# Editing an antibody against a HicB-like antitoxin

The target was the HicB-like antitoxin domain-containing protein from a Fructobacillus toxin-antitoxin system.

Target sequence: MDKEIEFVMSYPVVIHQEDDMFWASVPDVPSAFTTGATVEEILVKIKEAIELALSTTLVVPEPTKFSGVDAEDGFVQMVTVSLIDYLRASSKTIRKNVTVPSYLSELAKKNGDNVSEILTKALEKRYGIG

Starting antibody Fv, with heavy (HC) and light (LC) chains each numbered sequentially: VH: QVQLVQSGAEVKKPGASVKLSCKASGYTFTSGLINWVRQAPGQGLEWIGRIIPRDGETSYAQKFQGRATLTADESTSTAYMELSSLRSEDTAVYFCARRGRGGPLRGFAYWGQGTLVTVSS VL: DIQMTQSPSSLSASVGDRVTITCRASQSIYSWLNWYQQKPGKAPKLLIYAASRLQSGVPSRFSGSGSGTDFTLTISSLQPEDFATYYCQQSNIVPRTFGQGTKVEIK

Backbone model:
Amino acid sequence: MDKEIEFVMSYPVVIHQEDDMFWASVPDVPSAFTTGATVEEILVKIKEAIELALSTTLVVPEPTKFSGVDAEDGFVQMVTVSLIDYLRASSKTIRKNVTVPSYLSELAKKNGDNVSEILTKALEKRYGIG
Amino acid sequence: QVQLVQSGAEVKKPGASVKLSCKASGYTFTSGLINWVRQAPGQGLEWIGRIIPRDGETSYAQKFQGRATLTADESTSTAYMELSSLRSEDTAVYFCARRGRGGPLRGFAYWGQGTLVTVSS
Amino acid sequence: DIQMTQSPSSLSASVGDRVTITCRASQSIYSWLNWYQQKPGKAPKLLIYAASRLQSGVPSRFSGSGSGTDFTLTISSLQPEDFATYYCQQSNIVPRTFGQGTKVEIK
Repeated sequence: MDKEIEFVMSYPVVIHQEDDMFWASVPDVPSAFTTGATVEEILVKIKEAIELALSTTLVVPEPTKFSGVDAEDGFVQMVTVSLIDYLRASSKTIRKNVTVPSYLSELAKKNGDNVSEILTKALEKRYGIG
Repeated sequence: QVQLVQSGAEVKKPGASVKLSCKASGYTFTSGLINWVRQAPGQGLEWIGRIIPRDGETSYAQKFQGRATLTADESTSTAYMELSSLRSEDTAVYFCARRGRGGPLRGFAYWGQGTLVTVSS
Repeated sequence: DIQMTQSPSSLSASVGDRVTITCRASQSIYSWLNWYQQKPGKAPKLLIYAASRLQSGVPSRFSGSGSGTDFTLTISSLQPEDFATYYCQQSNIVPRTFGQGTKVEIK
């Protein structure tokens, strides 16, 4: 447990009605934007949009403090995102070539170990994921 | 295509009032907000206030509170700005403006052509 | 009210120059900053919104950066049509406020 990364954040989302649709925008994540027919639909979509936008950066923006913010004709809904949950759901397994000492390779073979699974668990432990 | 067409130039004496209009087209009038911004000759831009046509809610800069009145007529898609107790320092071009689609993050993407108001004795 | 301060108030430049204009807010406005261009006798034209997002139809030589209190508009290679006055404007809170403007003139 040498590194822990905070992947749970709550961002204010401004929701308003325009062109007979609900629109969602995120002040702190300007690229996160969506529209939809119902508020319930856009809350799901904007959560994914935030997670996608943040998944390409190592530095997450500080959430805007809502007090005093002018939402104009809209209202503010706080949306909690989990970058770990998004990454787990959207990631694909890739092949990775690694070098290991031969005695460890033989031990894993003899015991029927799943080396890929062991490596995954070690990486998750290394980054405090799990 | 969003268009904002403003009323013509006005000449007023100190102490009078003026009522300017801004006719909107190319969008559902109740879906947007109308902002009013003025610019004195040779000076910068100054926000006066805004109106939400759907319910008539207004916000004003403190300087204009009590002197400016913003209204909207949904049936004609027209916003109005009335400024009372005019003084020479109110001489300016008055613009109406609408934000870009997509909420308060968007700037004023659409502007009227401006209306010159001259206040002189 | 949030005071917006632009620097410089004016500058002289040649076609092809890189031009940088700064804008400082008196308190954090996060990314709620817009940039406008205005030519004499015309309404302002929106260039940049949300600090860094380019408005549709605006040439890519314009860019914006910054967050919090310090913001920059950059014109990477000045063109003849870019001689104008530029304004920053915050949209975080009421009242909306503009910087005092930066006039970009021909050298």

All structures and binding effects described here came from computational prediction, and none was measured.

## CDR-H3 and the light-chain loops

The first design combined HC R98Y with LC Y30L. HC R98, at the base of CDR-H3, had formed a salt bridge with target E18, while LC Y30 in CDR-L1 had rested against target T64. With these edits, the antibody was predicted to bind far less readily than the starting design. No reliable pose emerged. Losing the charge pair was a plausible cause, though either edit could have contributed.

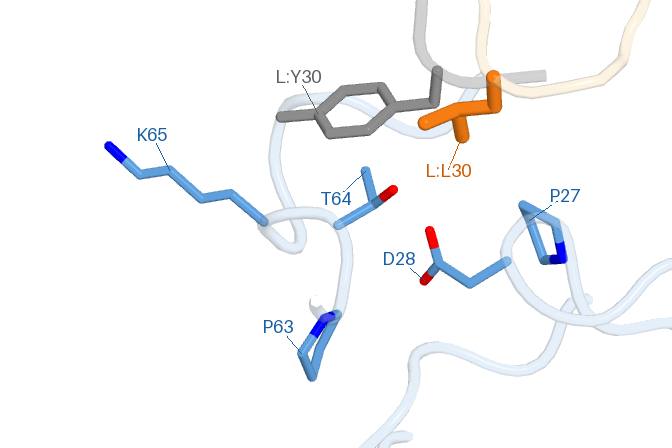
LC Y30L near target P27, D28 and T64, with the old side chain in gray, the new one in orange and target residues in blue. Here and below, any dashes link polar atoms that lie close in one sampled model; the text goes by what most predictions agree on, which may be fewer bonds.

Next came HC G102P with LC I93M. The glycine's backbone had hydrogen-bonded to target E18, and the CDR-L3 isoleucine had grazed target G68. By the model's reckoning, this variant bound about as well as the current lead, still the starting design, and was not kept. Neither new residue held a steady contact, and the pose shifted. HC R99 lost its salt bridge to target E72 while HC R106 reached target D70 and E72, among other changes that may have balanced out.

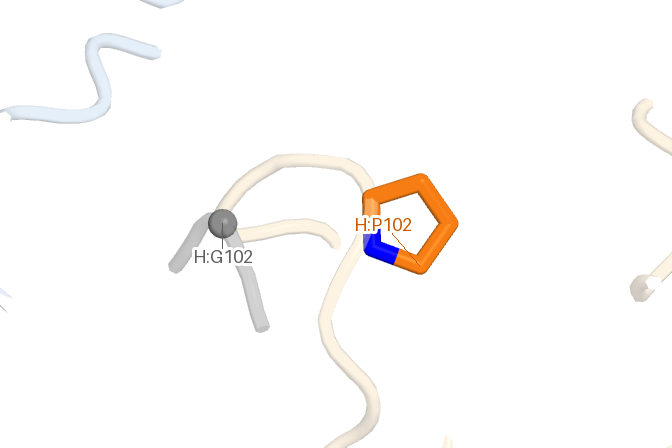
HC G102P, with the old binder laid onto the new pose and no target residue close enough to draw.

HC R50H with LC R53N replaced two arginines. HC R50 in CDR-H2 had paired with target D70 and leaned on E72; LC R53 in CDR-L2 had lain against target P30 and hydrogen-bonded to its backbone. Predicted binding was weaker than the current lead's. The histidine found no lasting contact, and the asparagine only brushed target P30 and S31. Both shorter, largely neutral side chains probably lacked the necessary reach.

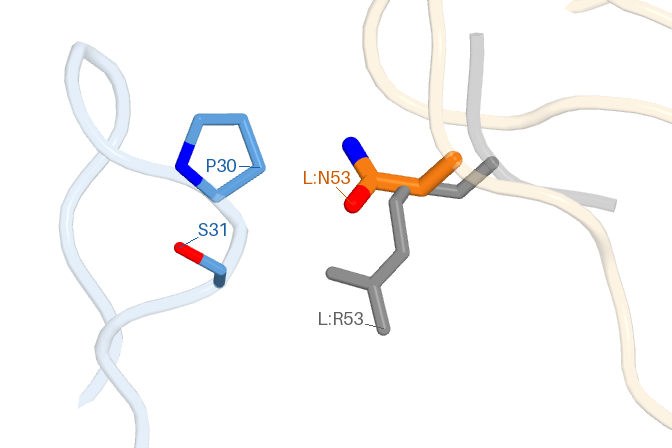
LC R53N beside target P30 and S31.

HC S31I/R98L changed two neighbours of target E18: the CDR-H1 serine that packed against it and the arginine that paired with its charge. The antibody was now expected to bind much less readily than the current lead, and it could not be placed with confidence. This second loss involving HC R98 pointed toward the salt bridge, without isolating it.

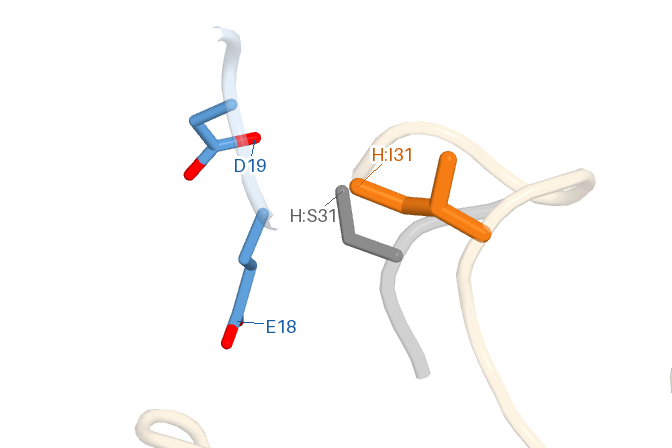
HC S31I beside target E18 and D19.

LC R53K, made alone, replaced the arginine that both touched and hydrogen-bonded to target P30. The model rated it about equal to the current lead, which stayed in place. Lysine kept the packing but dropped the hydrogen bond, suggesting that this bond added little.

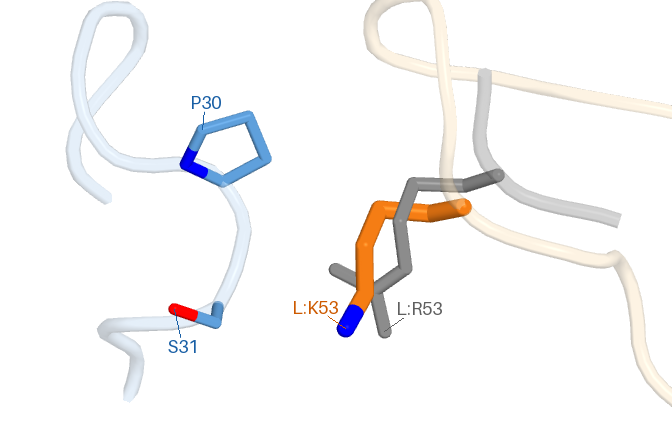
LC R53K beside target P30 and S31.

## Around the target's acidic residues and P30

HC R99H altered a CDR-H3 arginine that had hydrogen-bonded to target H16 and formed salt bridges with target E72 and D73. Computed binding fell far below the current lead's, with no dependable pose. This edit was responsible by itself. Histidine is shorter and mostly uncharged, so it probably could not serve the same set of partners.

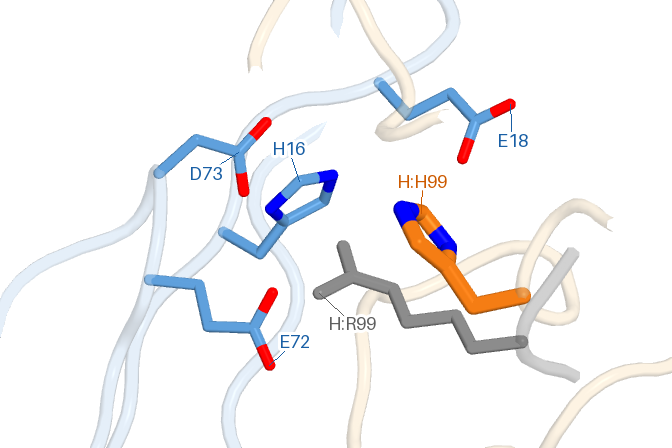
HC R99H among target H16, E18, E72 and D73.

HC R101S was paired with LC S31A. The CDR-H3 arginine had packed against target E18 and W23 and formed salt bridges with E18 and D19; the CDR-L1 serine had skimmed target P27. So edited, the antibody was predicted to bind less readily than the current lead. HC S101 hydrogen-bonded to target E18 and still met W23, while LC A31 lightly touched target P27 and P30. A neutral hydrogen bond seemed a poor substitute for the charge pairs.

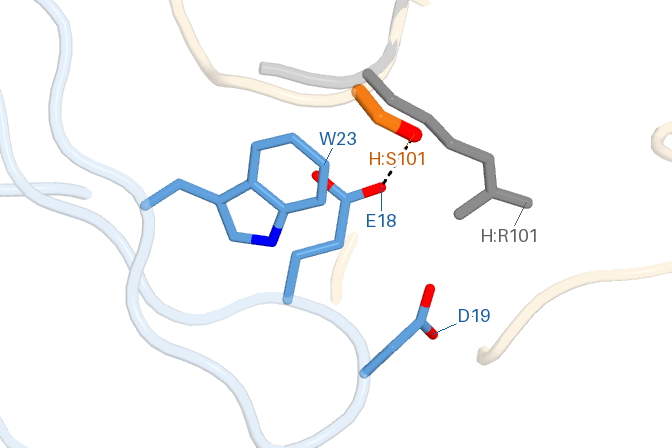
HC R101S near target E18, D19 and W23.

HC R50N with LC A50K removed the arginine facing target D70 and E72 and enlarged a CDR-L2 alanine that sat against target P30. The model judged this a far weaker binder than the current lead and gave no trustworthy pose. A lost salt bridge, crowding by the lysine, or both could have been responsible.

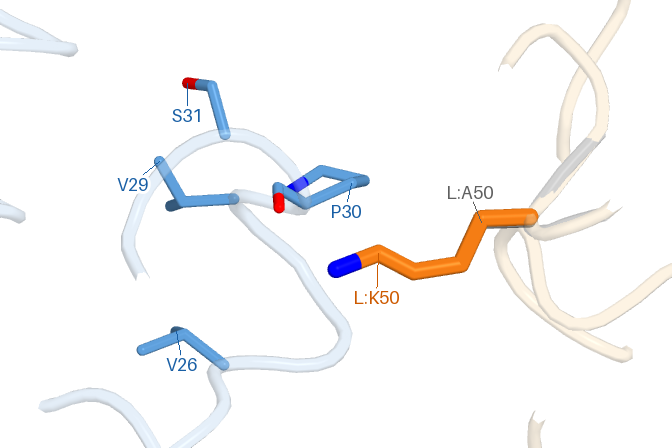
LC A50K laid onto the earlier design's pose, near target V26, V29, P30 and S31.

HC R99I with LC I93V changed the arginine linking target H16, E72 and D73, and trimmed the isoleucine at the edge of target G68. Modelled binding was far weaker than the current lead's, and the pose was uncertain. Given the histidine result, HC R99I was the likelier cause: an isoleucine side chain offers carboxylates neither charge nor hydrogen bonds.

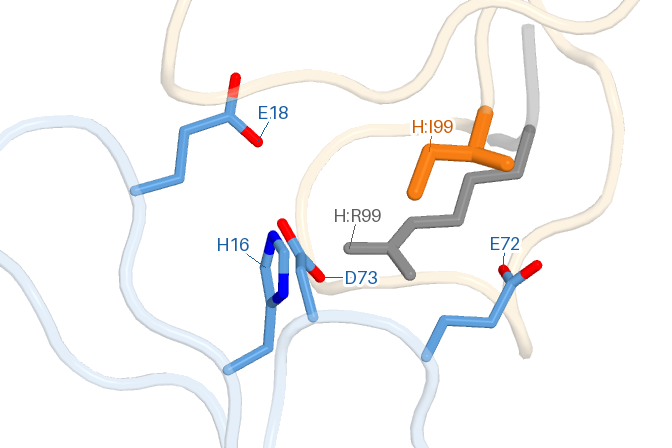
HC R99I among target H16, E18, E72 and D73.

HC R50W/R101Y put aromatic rings where arginines had paired with target D70 and with target E18 and D19, respectively. The antibody was expected to bind less readily than the current lead. The tryptophan scarcely reached target E72, while the tyrosine packed against target E18, D19 and W23 and hydrogen-bonded to D19. HC T28 and HC S31 also gained hydrogen bonds to target D19, but these apparently did not repay the lost salt bridges.

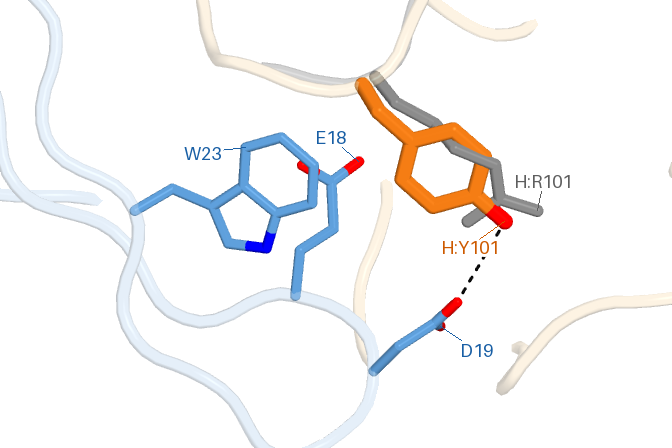
HC R101Y near target E18, D19 and W23.

LC Y30R/R53Y exchanged residue types between the tyrosine on target T64 and the arginine on target P30. By the model's reckoning, this was a stronger binder, and it became the current lead. LC R30 hydrogen-bonded to target T64, and LC Y53 lay against target P30. At target D73, HC G32 gained a backbone hydrogen bond, HC R54 traded its salt bridge for a hydrogen bond, and HC L33 lost contact. Arginine may have suited the acidic surroundings near target D28, and aromatic rings often pack well on proline, but neither edit was tested alone.

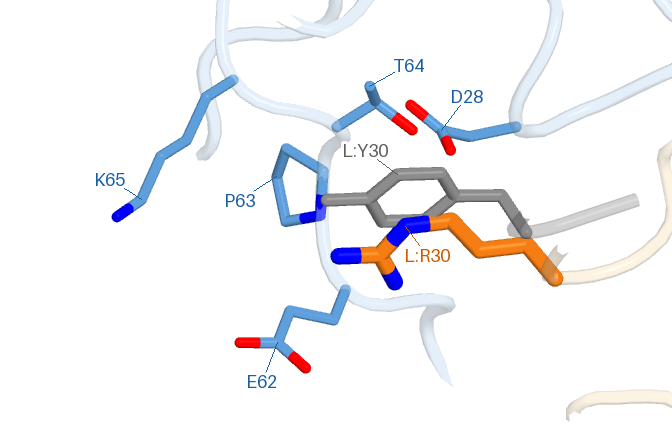
LC Y30R near target D28, E62 and T64.

## CDR-H1, CDR-H3 and their neighbours

On that background came HC S31K with LC Y53V, replacing the serine against target E18 and the new tyrosine against target P30. Predicted binding was weaker than the current lead's. The lysine only grazed target Q17 and D73, the valine made no stable contact, and HC L105 lost its packing on target P30. Poorer coverage of that proline may have hurt, and the added charge found no salt bridge.

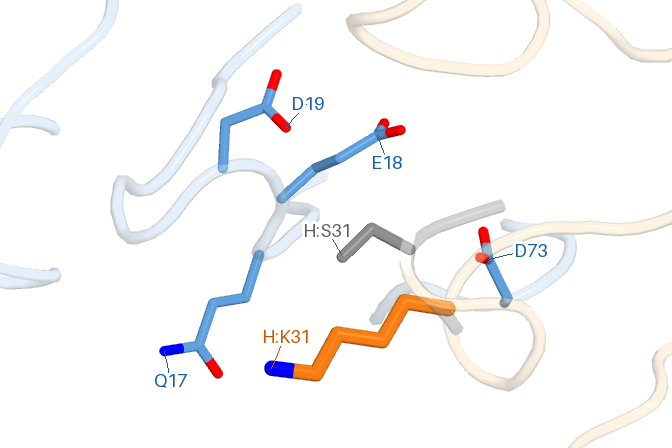
HC S31K near target Q17, E18, D19 and D73.

HC G103P changed a CDR-H3 glycine that had made only glancing contact with target H16 and S25. The antibody was now predicted to bind more readily, and this design became the current lead. The pose shifted, with the proline packed against target strand residues W23, A24, F33 and T35. HC P104 moved from target V14 and E72 to F33, HC L105 left target P27, and HC T28 gained a hydrogen bond to target D19. The ring probably supplied nonpolar surface that glycine lacked, and it may also have stiffened the loop.

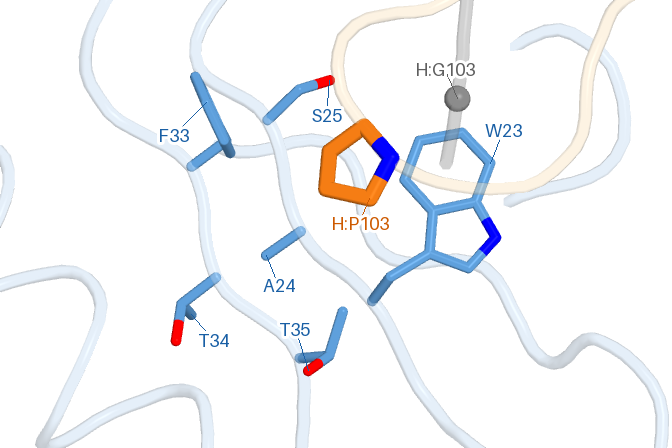
HC G103P near target W23, A24, F33 and T35, with the old binder laid onto the new pose.

HC S31L gave the serine beside target E18 a larger, nonpolar side chain. The model considered it about as good a binder as the current lead, and it was not carried forward. Leucine packed against target Q17 instead, while HC T28 lost its bond to target D19. The edit appeared to rearrange contacts with little net benefit.

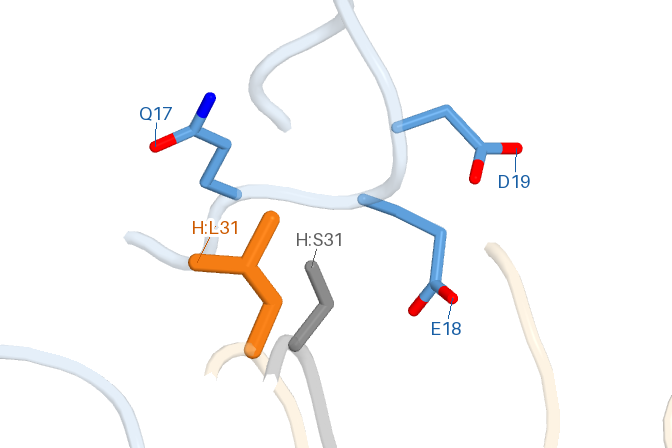
HC S31L beside target Q17, E18 and D19.

HC R98D/G102D replaced the arginine paired with target E18 and a glycine that by then just brushed target W23. Computed binding was weaker than the current lead's. Neither aspartate held a contact, HC R101 lost its salt bridge to target D19, and the CDR-H3 prolines rearranged their packing. Repulsion from the acidic target surface was a reasonable explanation.

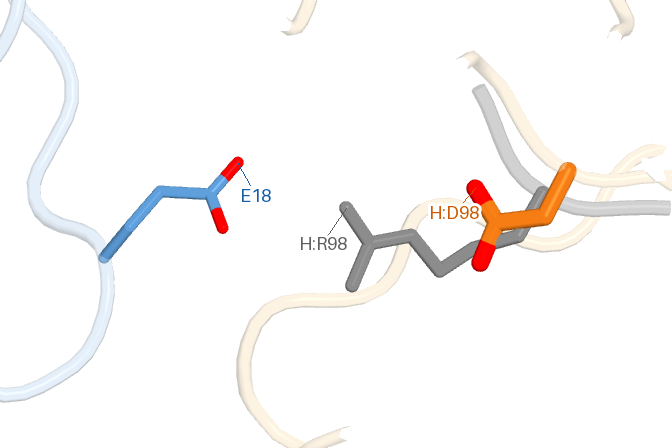
HC R98D beside target E18.

HC L33A with LC S31A shortened the CDR-H1 leucine lying against target E72 and D73 and removed the hydroxyl from a serine now resting on target P30. The antibody was predicted to bind more readily than the current lead, and both edits were kept. HC A33 packed against target E72 and made a backbone hydrogen bond to it, while LC A31 stayed on target P30. Target E72 gained a salt bridge with HC R50 and packing from HC I52, as HC R106 let go of it and of target D70. The smaller HC side chain may have made room for the glutamate, although the two edits' contributions were not separated.

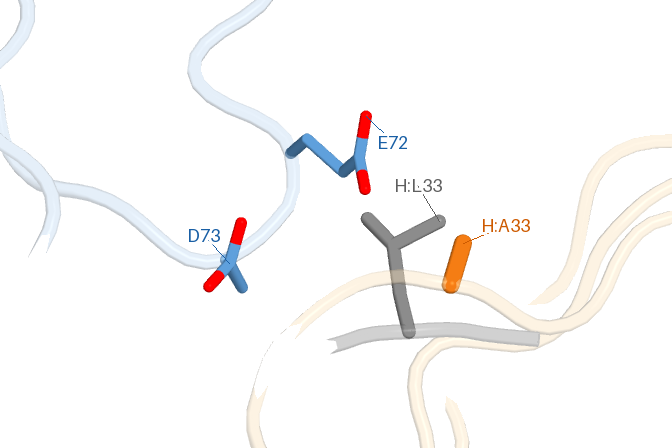
HC L33A beside target E72 and D73.

## The whole interface

The best design carried HC L33A/G103P and LC Y30R/S31A/R53Y. It was predicted to bind far better than the start, with a confidently modelled interface.

Final sequence: VH: QVQLVQSGAEVKKPGASVKLSCKASGYTFTSGAINWVRQAPGQGLEWIGRIIPRDGETSYAQKFQGRATLTADESTSTAYMELSSLRSEDTAVYFCARRGRGPPLRGFAYWGQGTLVTVSS VL: DIQMTQSPSSLSASVGDRVTITCRASQSIRAWLNWYQQKPGKAPKLLIYAASYLQSGVPSRFSGSGSGTDFTLTISSLQPEDFATYYCQQSNIVPRTFGQGTKVEIK

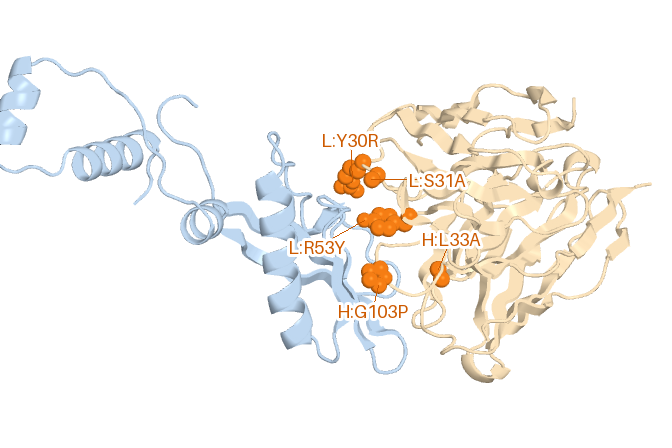
The final complex, with the target in pale blue, the binder in pale orange and side chains that differ from the start as orange spheres.

The predictions favored arginines that reached the target's acidic patches at E18 and D19 and at D70, E72 and D73. HC R99, which ended up bridging both patches, had the clearest support. HC R50, R98 and R101 also seemed to matter, since every design replacing one fared worse, though always alongside another edit.

Beyond charge, they favored a proline at HC 103 against target W23, F33 and T35. Two pairs of edits helped as well. One put arginine at LC 30, finally reaching target P27, D28 and T64, together with tyrosine at LC 53, finally resting on target F33. The other put small alanines at HC 33 and LC 31, beside target E72 and P30.

The predictions argued against neutral or acidic replacements for those heavy-chain arginines and, more tentatively, against a long side chain at LC 50 or a short one at LC 53. No design with a larger residue at HC 31 improved, even with lysine, which suggested that positive charge helped only where it could reach a partner.